# Fitting a nanobody to a bacterial FKBP-type isomerase

The site on this bacterial FKBP-type peptidyl-prolyl cis-trans isomerase poses two chemical problems at once. Its aromatic and aliphatic side chains offer a greasy surface to bury, while nearby arginines and carboxylates make the placement of charge a consideration. Every structure and binding outcome here comes from computation, not experiment.

Target sequence: MTTNPSGLQFEDTEVGTGLEAKAGQRVTVHYTGWLFKNGNKGKKFDSSKDRGDPFRFALGGGEVIRGWDEGVQGMKVGGTRMLVIPADMGYGARGAGGVIPPNATLLFEVELLSV

Starting nanobody: QVQLQESGGGLVQAGGSLRLSCAASGGTSSLKSMAWFRQAPGKAREFAAGITVRGGDTDYEDSVKGRFTISRDNAKNTMYLQMNSLKPEDTAVYYCAAHRLLLPGLQRYPDAWDYWGKGTQVTVSS

Modelled complex:
């Protein structure tokens, strides 16, 4: 995996052949999210594929956690990227109710569908 | 501070329709997502429908798909839930919720949402 200065880690499991995702674009993805513990996948908390409903957001626009805003940039359409998101780029010390514990590291698999 | 106020609840016969409104005020430019949750007597609060503020993208719980339509008027900072073909099992207190982020993976979890209205009662008689 590549580690950015921010502490975000990523690895392309499939490099796409289409247009590159850049800040300012409205992107469409499929994703799967897990807790990430001791270098391993933990509990899955959601997948857009289970609902069959792709997720859209304005890349770099502060609509999503920082790990997504940084981590999806540079993907190409048709690609799949694993993101390991440290807590300060995710849900922090607060977490998210009983689903994301405090200070949780997150693992996401993100498939870029369109830009 | 963001405040949410629901309206439009009431008593309606099965097969009827209601339109709920949720007016948002106080720092609303920071909101990215809104949703309707509902709580039937003796049950947990459950996701019904969600909408993104910027894209207008919608998501629906399966039991309401095709009957409920969520929408938003950005100029009025007001979210709506058009409820058609109502059934007695739709009887619940309906709550408006909002968040400053889109919540991928978390939108169906009540505890993930930061801002809540006080709720409006919907009662569907048979």
């Amino acid at each position: 995996m590549t580690t950015n200065p921010s502490g975000l880690q990523f690895e392309d499991t499939e490099v796409g052949t289409g247009l590159e995702a850049k800040a300012g674009q409205r992107v469409t993805v499929h994703y799967t999210g897990w807790l990430f513990k001791n270098g391993n996948k933990g509990k899955k908390f959601d997948s857009s594929k289970d609902r069959g409903d792709p997720f859209r957001f304005a890349l770099g626009g502060g609509e999503v956690i920082r790990g997504w805003d940084e981590g999806v940039q540079g993907m190409k359409v048709g690609g799949t990227r694993m993101l390991v998101i440290p807590a300060d780029m995710g849900y922090g010390a607060r977490g998210a109710g009983g689903v994301i514990p405090p200070n949780a590291t997150l693992l996401f698999e993100v498939e870029l569908l369109s830009v | 501070q963001v405040q949410l106020q629901e309206s439009g609840g009431g008593l309606v016969q099965a097969g009827g329709s209601l339109r709920l409104s949720c007016a948002a005020s106080g720092g609303t430019s920071s909101l990215k997502s809104m949703a309707w949750f509902r709580q039937a007597p003796g049950k947990a609060r459950e996701f019904a429908a969600g909408i993104t503020v910027r894209g207008g993208d919608t998501d629906y719980e399966d039991s309401v798909k095709g009957r409920f339509t969520i929408s938003r008027d950005n100029a009025k900072n007001t979210m709506y839930l058009q409820m058609n073909s109502l059934k007695p099992e739709d009887t619940a207190v309906y709550y408006c919720a909002a968040h400053r982020l889109l919540l991928p993976g978390l939108q169906r979890y009540p505890d993930a949402w930061d801002y809540w209205g006080k709720g409006t009662q919907v009662t569907v008689s048979s």

Numbering runs sequentially along each chain, without an antibody scheme. Each round makes one nanobody mutation in the parent sequence, the best design so far.

## CDR3 at the hydrophobic pocket

The first round tests G105V. The backbone of Gly105 hydrogen-bonds to the target's Tyr31 and Asp46. Bottom line on G105V: poorer predicted binding. The variant cannot be placed reliably on the target, perhaps because valine crowds the turn or cannot adopt glycine's backbone angles.

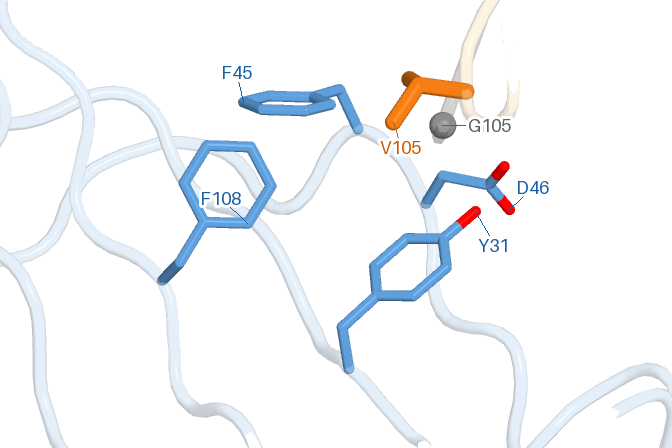
G105V near target Tyr31, Phe45 and Asp46, with the old side chain gray, the new one orange and target residues blue. The close-ups each come from a single predicted structure, whose polar contacts are dashed; the text goes by what most predictions agree on, which may be fewer bonds.

L106D replaces a leucine nestled against the target's Tyr91, Val99 and Ile100. Should L106D be adopted, the target is expected to be held far more weakly. No trustworthy complex emerges. Aspartate probably gives up hydrophobic contact while bringing a charge into greasy surroundings.

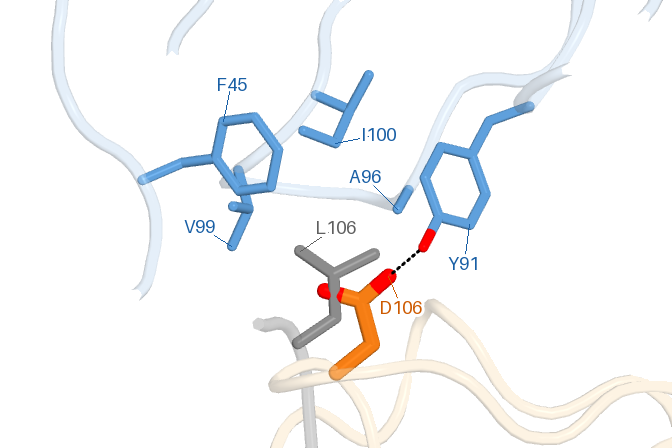
L106D among target Tyr91, Val99 and Ile100.

L101I moves the branch point of a side chain lying against the target's Glu63 and Val64. With L101I, binding is predicted to increase relative to the parent sequence, and the mutation is carried forward.

Ile101 itself contacts Glu63, but its neighbours shift. Pro104 gains a backbone hydrogen bond to target Tyr91, Leu106 reaches target Phe45, and Gln107 hydrogen-bonds to target Tyr31. Pro104 leaves that Tyr31, and Gly105 loses its bond to target Asp46. The benefit may lie in reseating the loop.

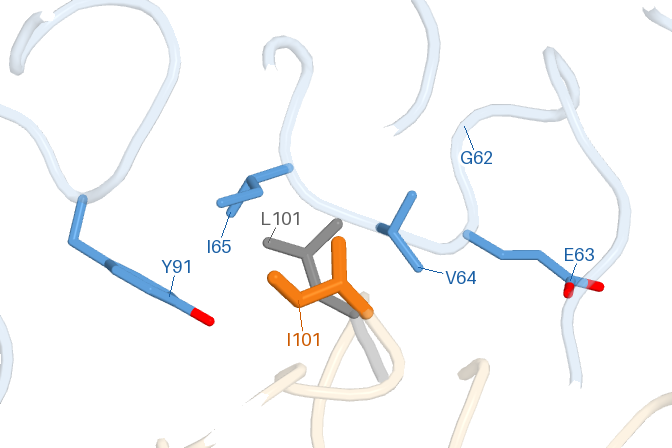
L101I beside target Glu63, Val64 and Tyr91.

## CDR2 and CDR3 around the target's Glu63

R54G removes a CDR2 arginine that starts out salt-bridged to the target's Glu63 but only grazes it in the current parent sequence. Seemingly, the variant's predicted affinity is about the same, and the parent sequence stands. Gly54 skims target Arg26 and Glu63, while Ile101 picks up target Tyr91. The arginine apparently contributes little here.

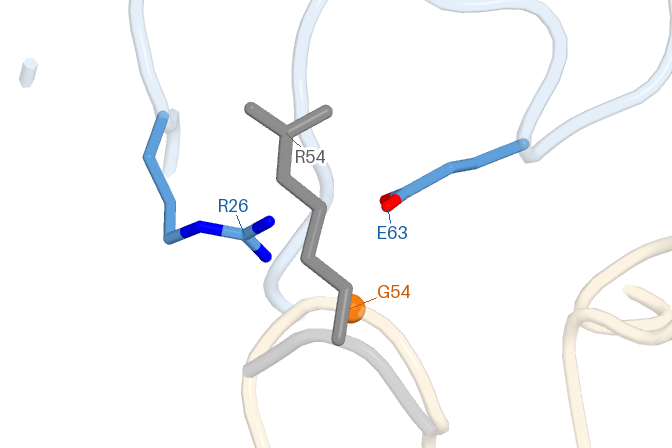
R54G near target Arg26 and Glu63.

L102G strips the side chain from a CDR3 leucine that touches the target's Phe55, Phe57, Glu63 and Val64 and forms a main-chain hydrogen bond with that Glu63. Bottom line on L102G: much poorer modelled binding. The variant finds no dependable orientation, plausibly because glycine leaves the patch unfilled and loosens the loop.

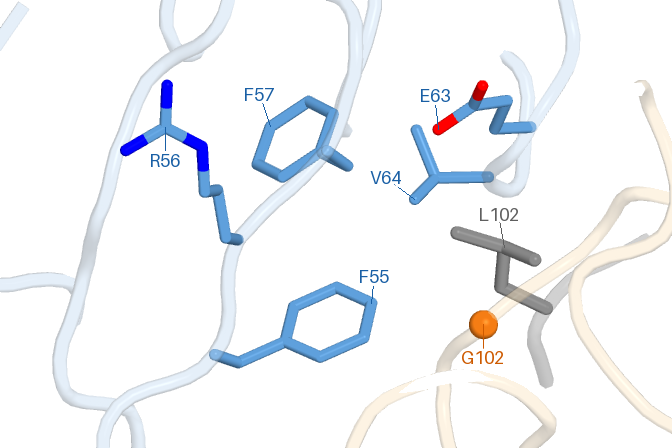
L102G beside target Phe55, Phe57, Glu63 and Val64.

L102F offers the same patch an aromatic ring in place of leucine. Should L102F be adopted, the predicted hold on the target is far weaker. Again the complex is uncertain. Hydrophobicity alone seems insufficient, as a broad, flat ring may not fit where leucine does.

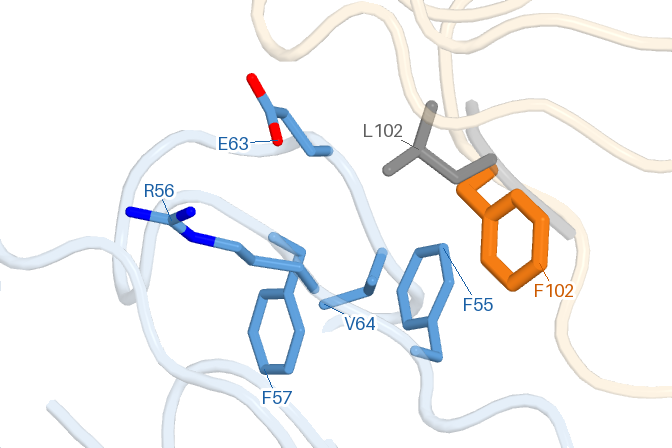
L102F facing target Phe55, Phe57 and Val64.

## The flanks of the site

A112M lengthens a CDR3 alanine that just brushes the target's Ala96. Once this variant is considered, binding is expected to fall sharply relative to the parent sequence. No reliable placement results. Alanine's faint contact does not explain this, though there may be little room for a longer chain.

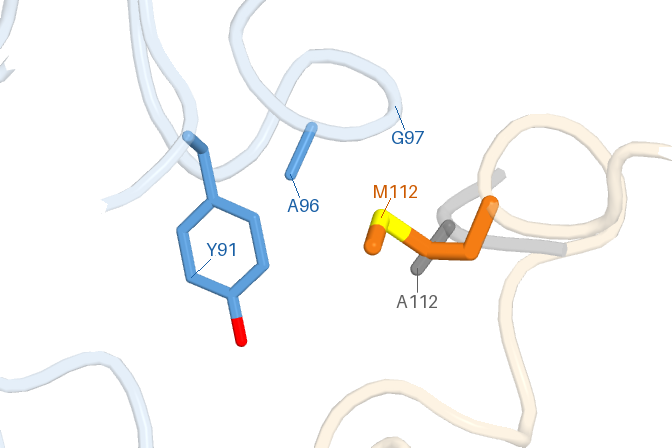
A112M near target Tyr91, Ala96 and Gly97.

G55R adds a positive charge in CDR2, where glycine makes glancing contact with the target's Arg26. The variant's computed affinity appears far lower than that of the parent sequence. Arg55 presses against target Arg26 and Arg56, and the nanobody's Asp57 loses its salt bridge to Arg26. Repulsion and the broken ion pair are the likely costs.

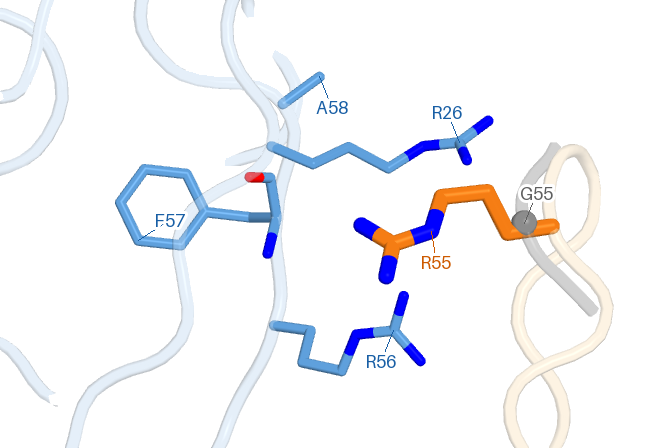
G55R next to target Arg26 and Arg56.

## CDR3 from the aromatic patch to the target's Gly97 loop

L102K puts an amine where leucine meets the target's Phe55, Phe57, Glu63 and Val64. Bottom line on L102K: far poorer predicted binding. Lysine retains target Phe55 and Glu63, including the main-chain bond, and hydrogen-bonds to the backbone of target Arg56. However, it loses Phe57 and Val64 and approaches the like charge of target Arg26. Together, the substitutions here suggest a need for both leucine's shape and its nonpolar character.

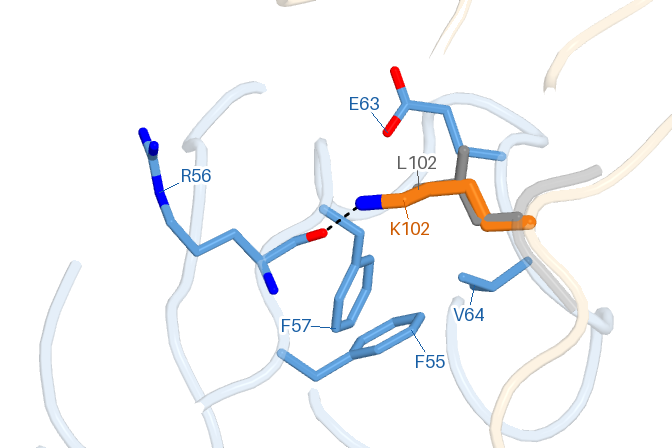
L102K among target Phe55, Arg56, Phe57 and Glu63.

Y109W enlarges a tyrosine that rests on the target's Phe45 and Val99 and hydrogen-bonds to the Phe45 backbone. Should Y109W be adopted, the target is predicted to be held more weakly. Tryptophan keeps only Val99. Ile101 gains contact with target Tyr91, but Pro104 loses its bond to it. Tyrosine's hydroxyl probably supplies an anchor that the indole cannot reproduce.

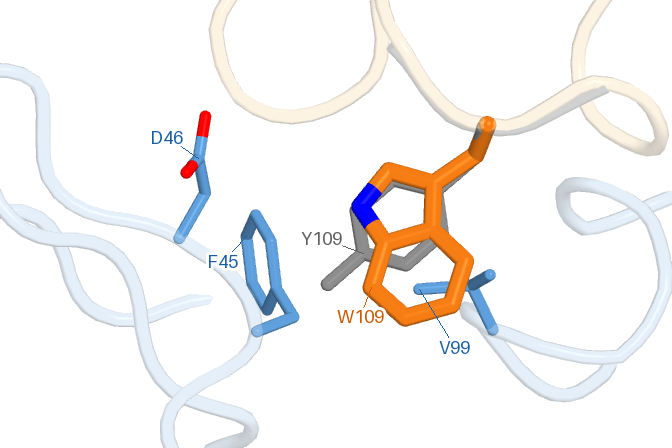
Y109W beside target Phe45 and Val99.

P104L replaces a proline seated against the target's Phe55, Val64 and Trp68, its backbone hydrogen-bonded to target Tyr91. With P104L, binding is expected to drop far below that of the parent sequence. The binding geometry becomes uncertain. Proline's compact ring likely both fits the pocket and stiffens the turn.

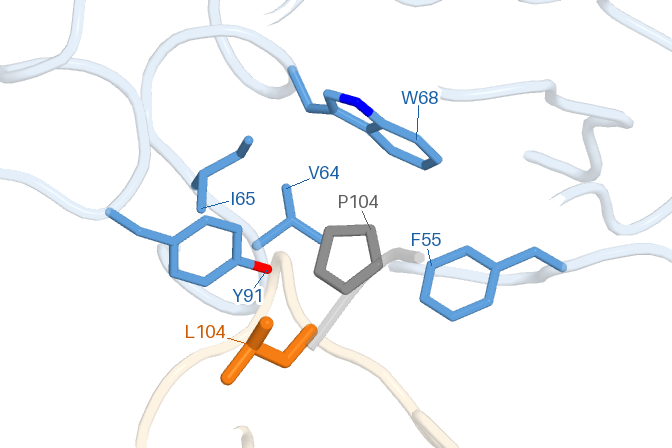
P104L, laid onto the earlier design's pose, among target Phe55, Val64, Trp68 and Tyr91.

A112F places a ring where alanine lightly meets the target's Ala96. Seemingly, this variant's predicted affinity is much lower. Like the methionine variant, it yields no convincing complex, which suggests that bulk here disturbs either the approach to the target or CDR3's own shape.

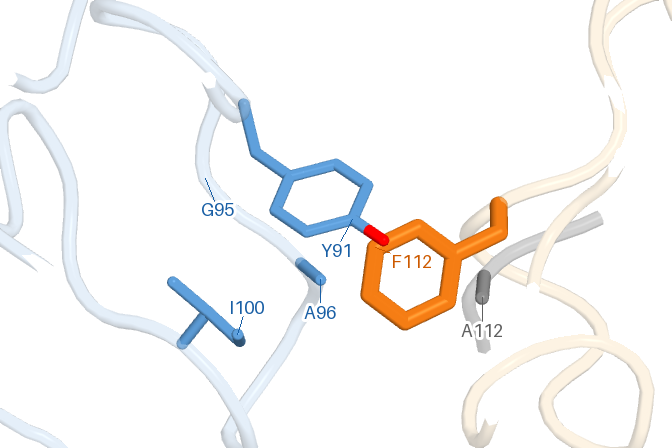
A112F near target Tyr91, Ala96 and Ile100.

D111S shortens and neutralizes a CDR3 aspartate that leans on the target's Gly97. Bottom line on D111S: greatly improved predicted binding, so it joins L101I in the parent sequence. Serine keeps the contact and adds a hydrogen bond to the Gly97 backbone. A small hydroxyl can donate to a carbonyl, which a carboxylate cannot, and is probably cheaper to strip of water.

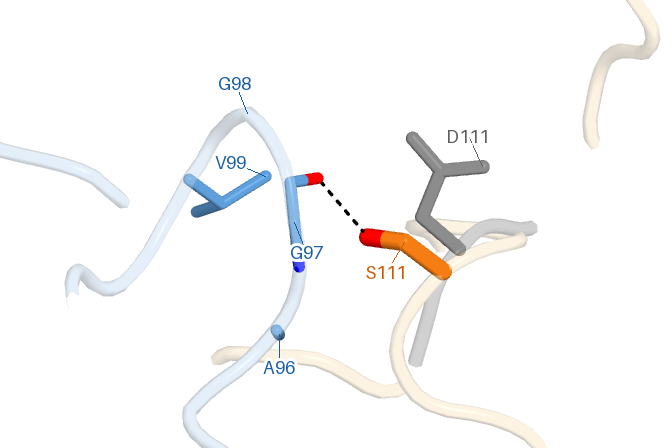
D111S against target Ala96, Gly97 and Gly98.

L106P changes the leucine now touching the target's Phe45, Tyr91, Val99 and Ile100. Should L106P be adopted, the modelled grip on the target is far weaker. The variant has no well-defined placement. Like aspartate, proline lacks leucine's hydrophobic reach, and it may also distort the backbone.

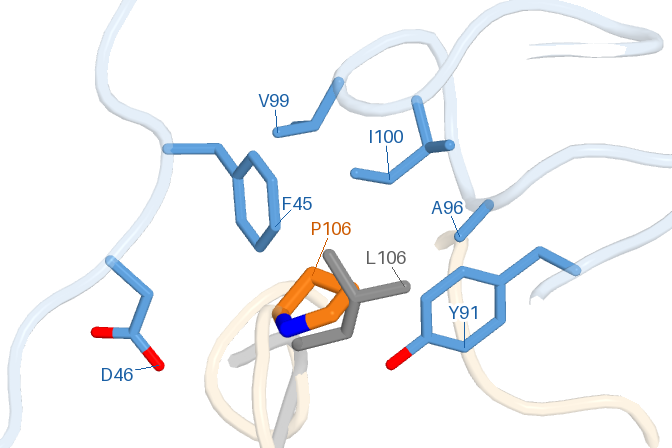
L106P among target Phe45, Tyr91, Val99 and Ile100.

S111R exchanges the serine bonded to the target's Gly97 backbone for a long, charged chain. Once this variant is considered, binding is expected to decrease greatly relative to the parent sequence. Arginine touches Gly97 without the hydrogen bond. Ile101 shifts from target Val64 to Tyr91, and Pro104 loses its bond to that tyrosine. The position seems to prefer a small neutral donor over either charge.

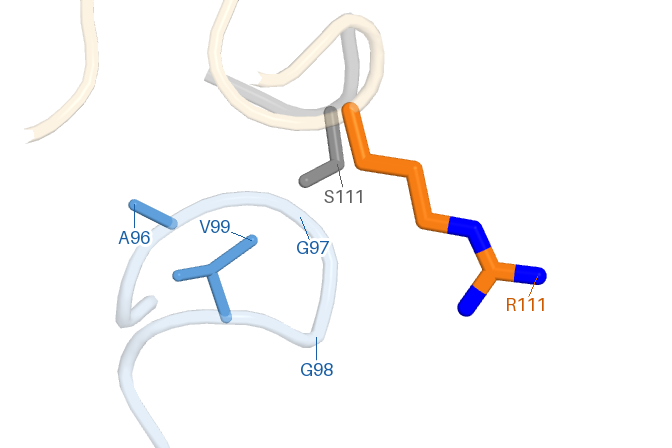
S111R beside target Gly97, Gly98 and Val99.

## The rim at the target's Arg51 and Asp53

R108T replaces a CDR3 arginine lying against the target's Arg51, despite their matching charges. The variant's predicted affinity appears far lower, and no credible complex forms. Charge alone does not explain this. Arginines can stack, or Arg108 may support the loop in a way that short, branched threonine cannot.

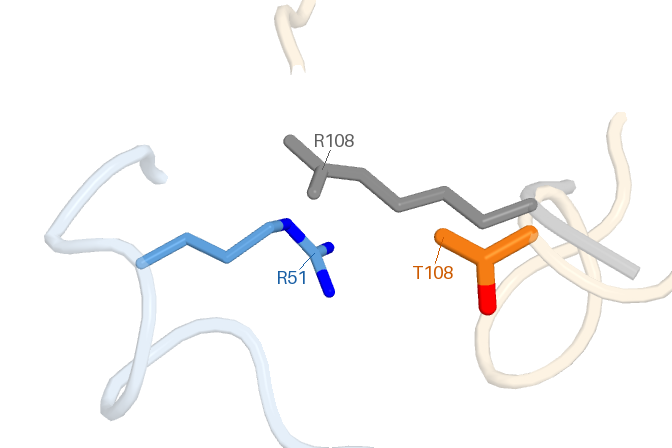
R108T next to target Arg51.

D59H changes a CDR2 aspartate close to the target's likewise negative Asp53. Bottom line on D59H: improved predicted binding, and the mutation is retained. Histidine contacts Asp53 and hydrogen-bonds to it, Arg108 gains a salt bridge to the same residue, and Pro104 reaches target Ile65. Turning repulsion into pairing apparently outweighs the loss of Ile101's contact with target Val64 and of the bonds from Gly105 and Gln107 to target Tyr31.

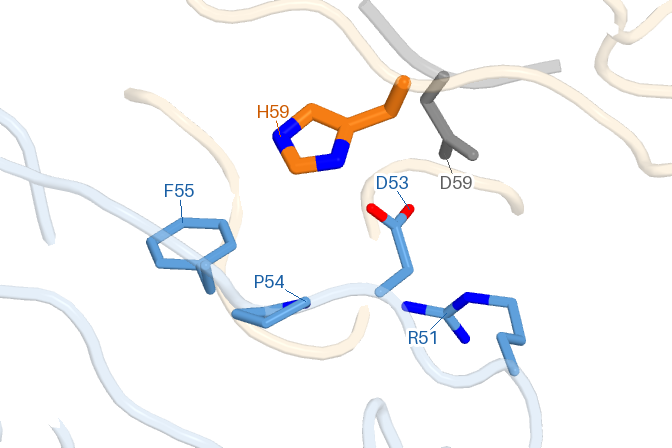
D59H near target Arg51, Asp53 and Phe55.

## CDR3 beside the target's Glu63

I101L restores the original leucine where isoleucine now touches the target's Glu63. Should I101L be adopted, the target is expected to be held more weakly, so isoleucine stays. Leucine contacts target Val64 instead, and Gly105 regains its bond to target Tyr31. Pro104, however, loses target Ile65 and its bond to target Tyr91. This supports the inference that isoleucine helps by positioning the loop.

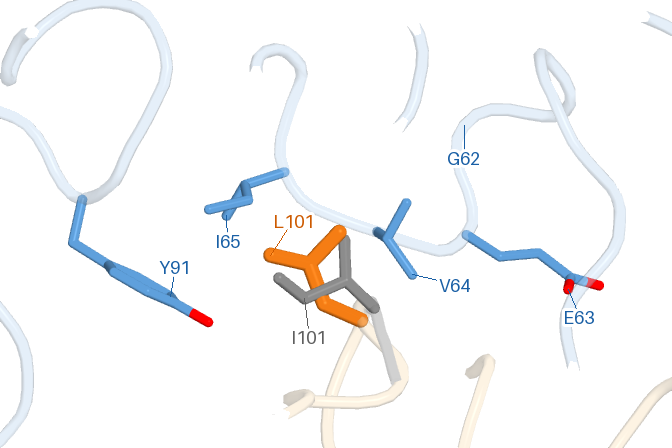
I101L near target Glu63, Val64, Ile65 and Tyr91.

## What this target asks of a binder

The best design combines L101I, D111S and D59H. It has a confidently modelled interface and far better predicted binding than the start.

Final nanobody: QVQLQESGGGLVQAGGSLRLSCAASGGTSSLKSMAWFRQAPGKAREFAAGITVRGGDTHYEDSVKGRFTISRDNAKNTMYLQMNSLKPEDTAVYYCAAHRILLPGLQRYPSAWDYWGKGTQVTVSS

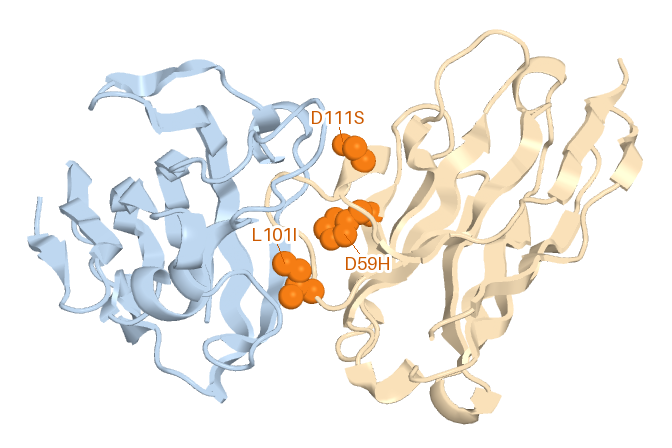
The final complex, with the target pale blue, the nanobody pale orange and the side chains that differ from the start as orange spheres.

The predictions favor a closely fitted CDR3. It places Leu102 on target Phe55 and Phe57, Pro104 against target Trp68, and Leu106 among target Phe45, Tyr91, Val99 and Ile100. Ile101 and Gly105 appear to shape this loop, while Tyr109 and a small hydroxyl at position 111 bond to the backbones of target Phe45 and Gly97.

At the rim, the predictions favor His59 and Arg108 facing target Asp53, whereas Arg54 seems dispensable. Asp57 pairs with target Arg26 and Arg56, and Asp114 with target Arg94, although neither aspartate is tested by mutation.

The changes to avoid are charge at nanobody positions 102, 106 or 111, bulk at 105 or 112, reshaping the fitted hydrophobic side chains at 102, 104, 106 or 109, and a new positive charge at 55 beside the target's arginines.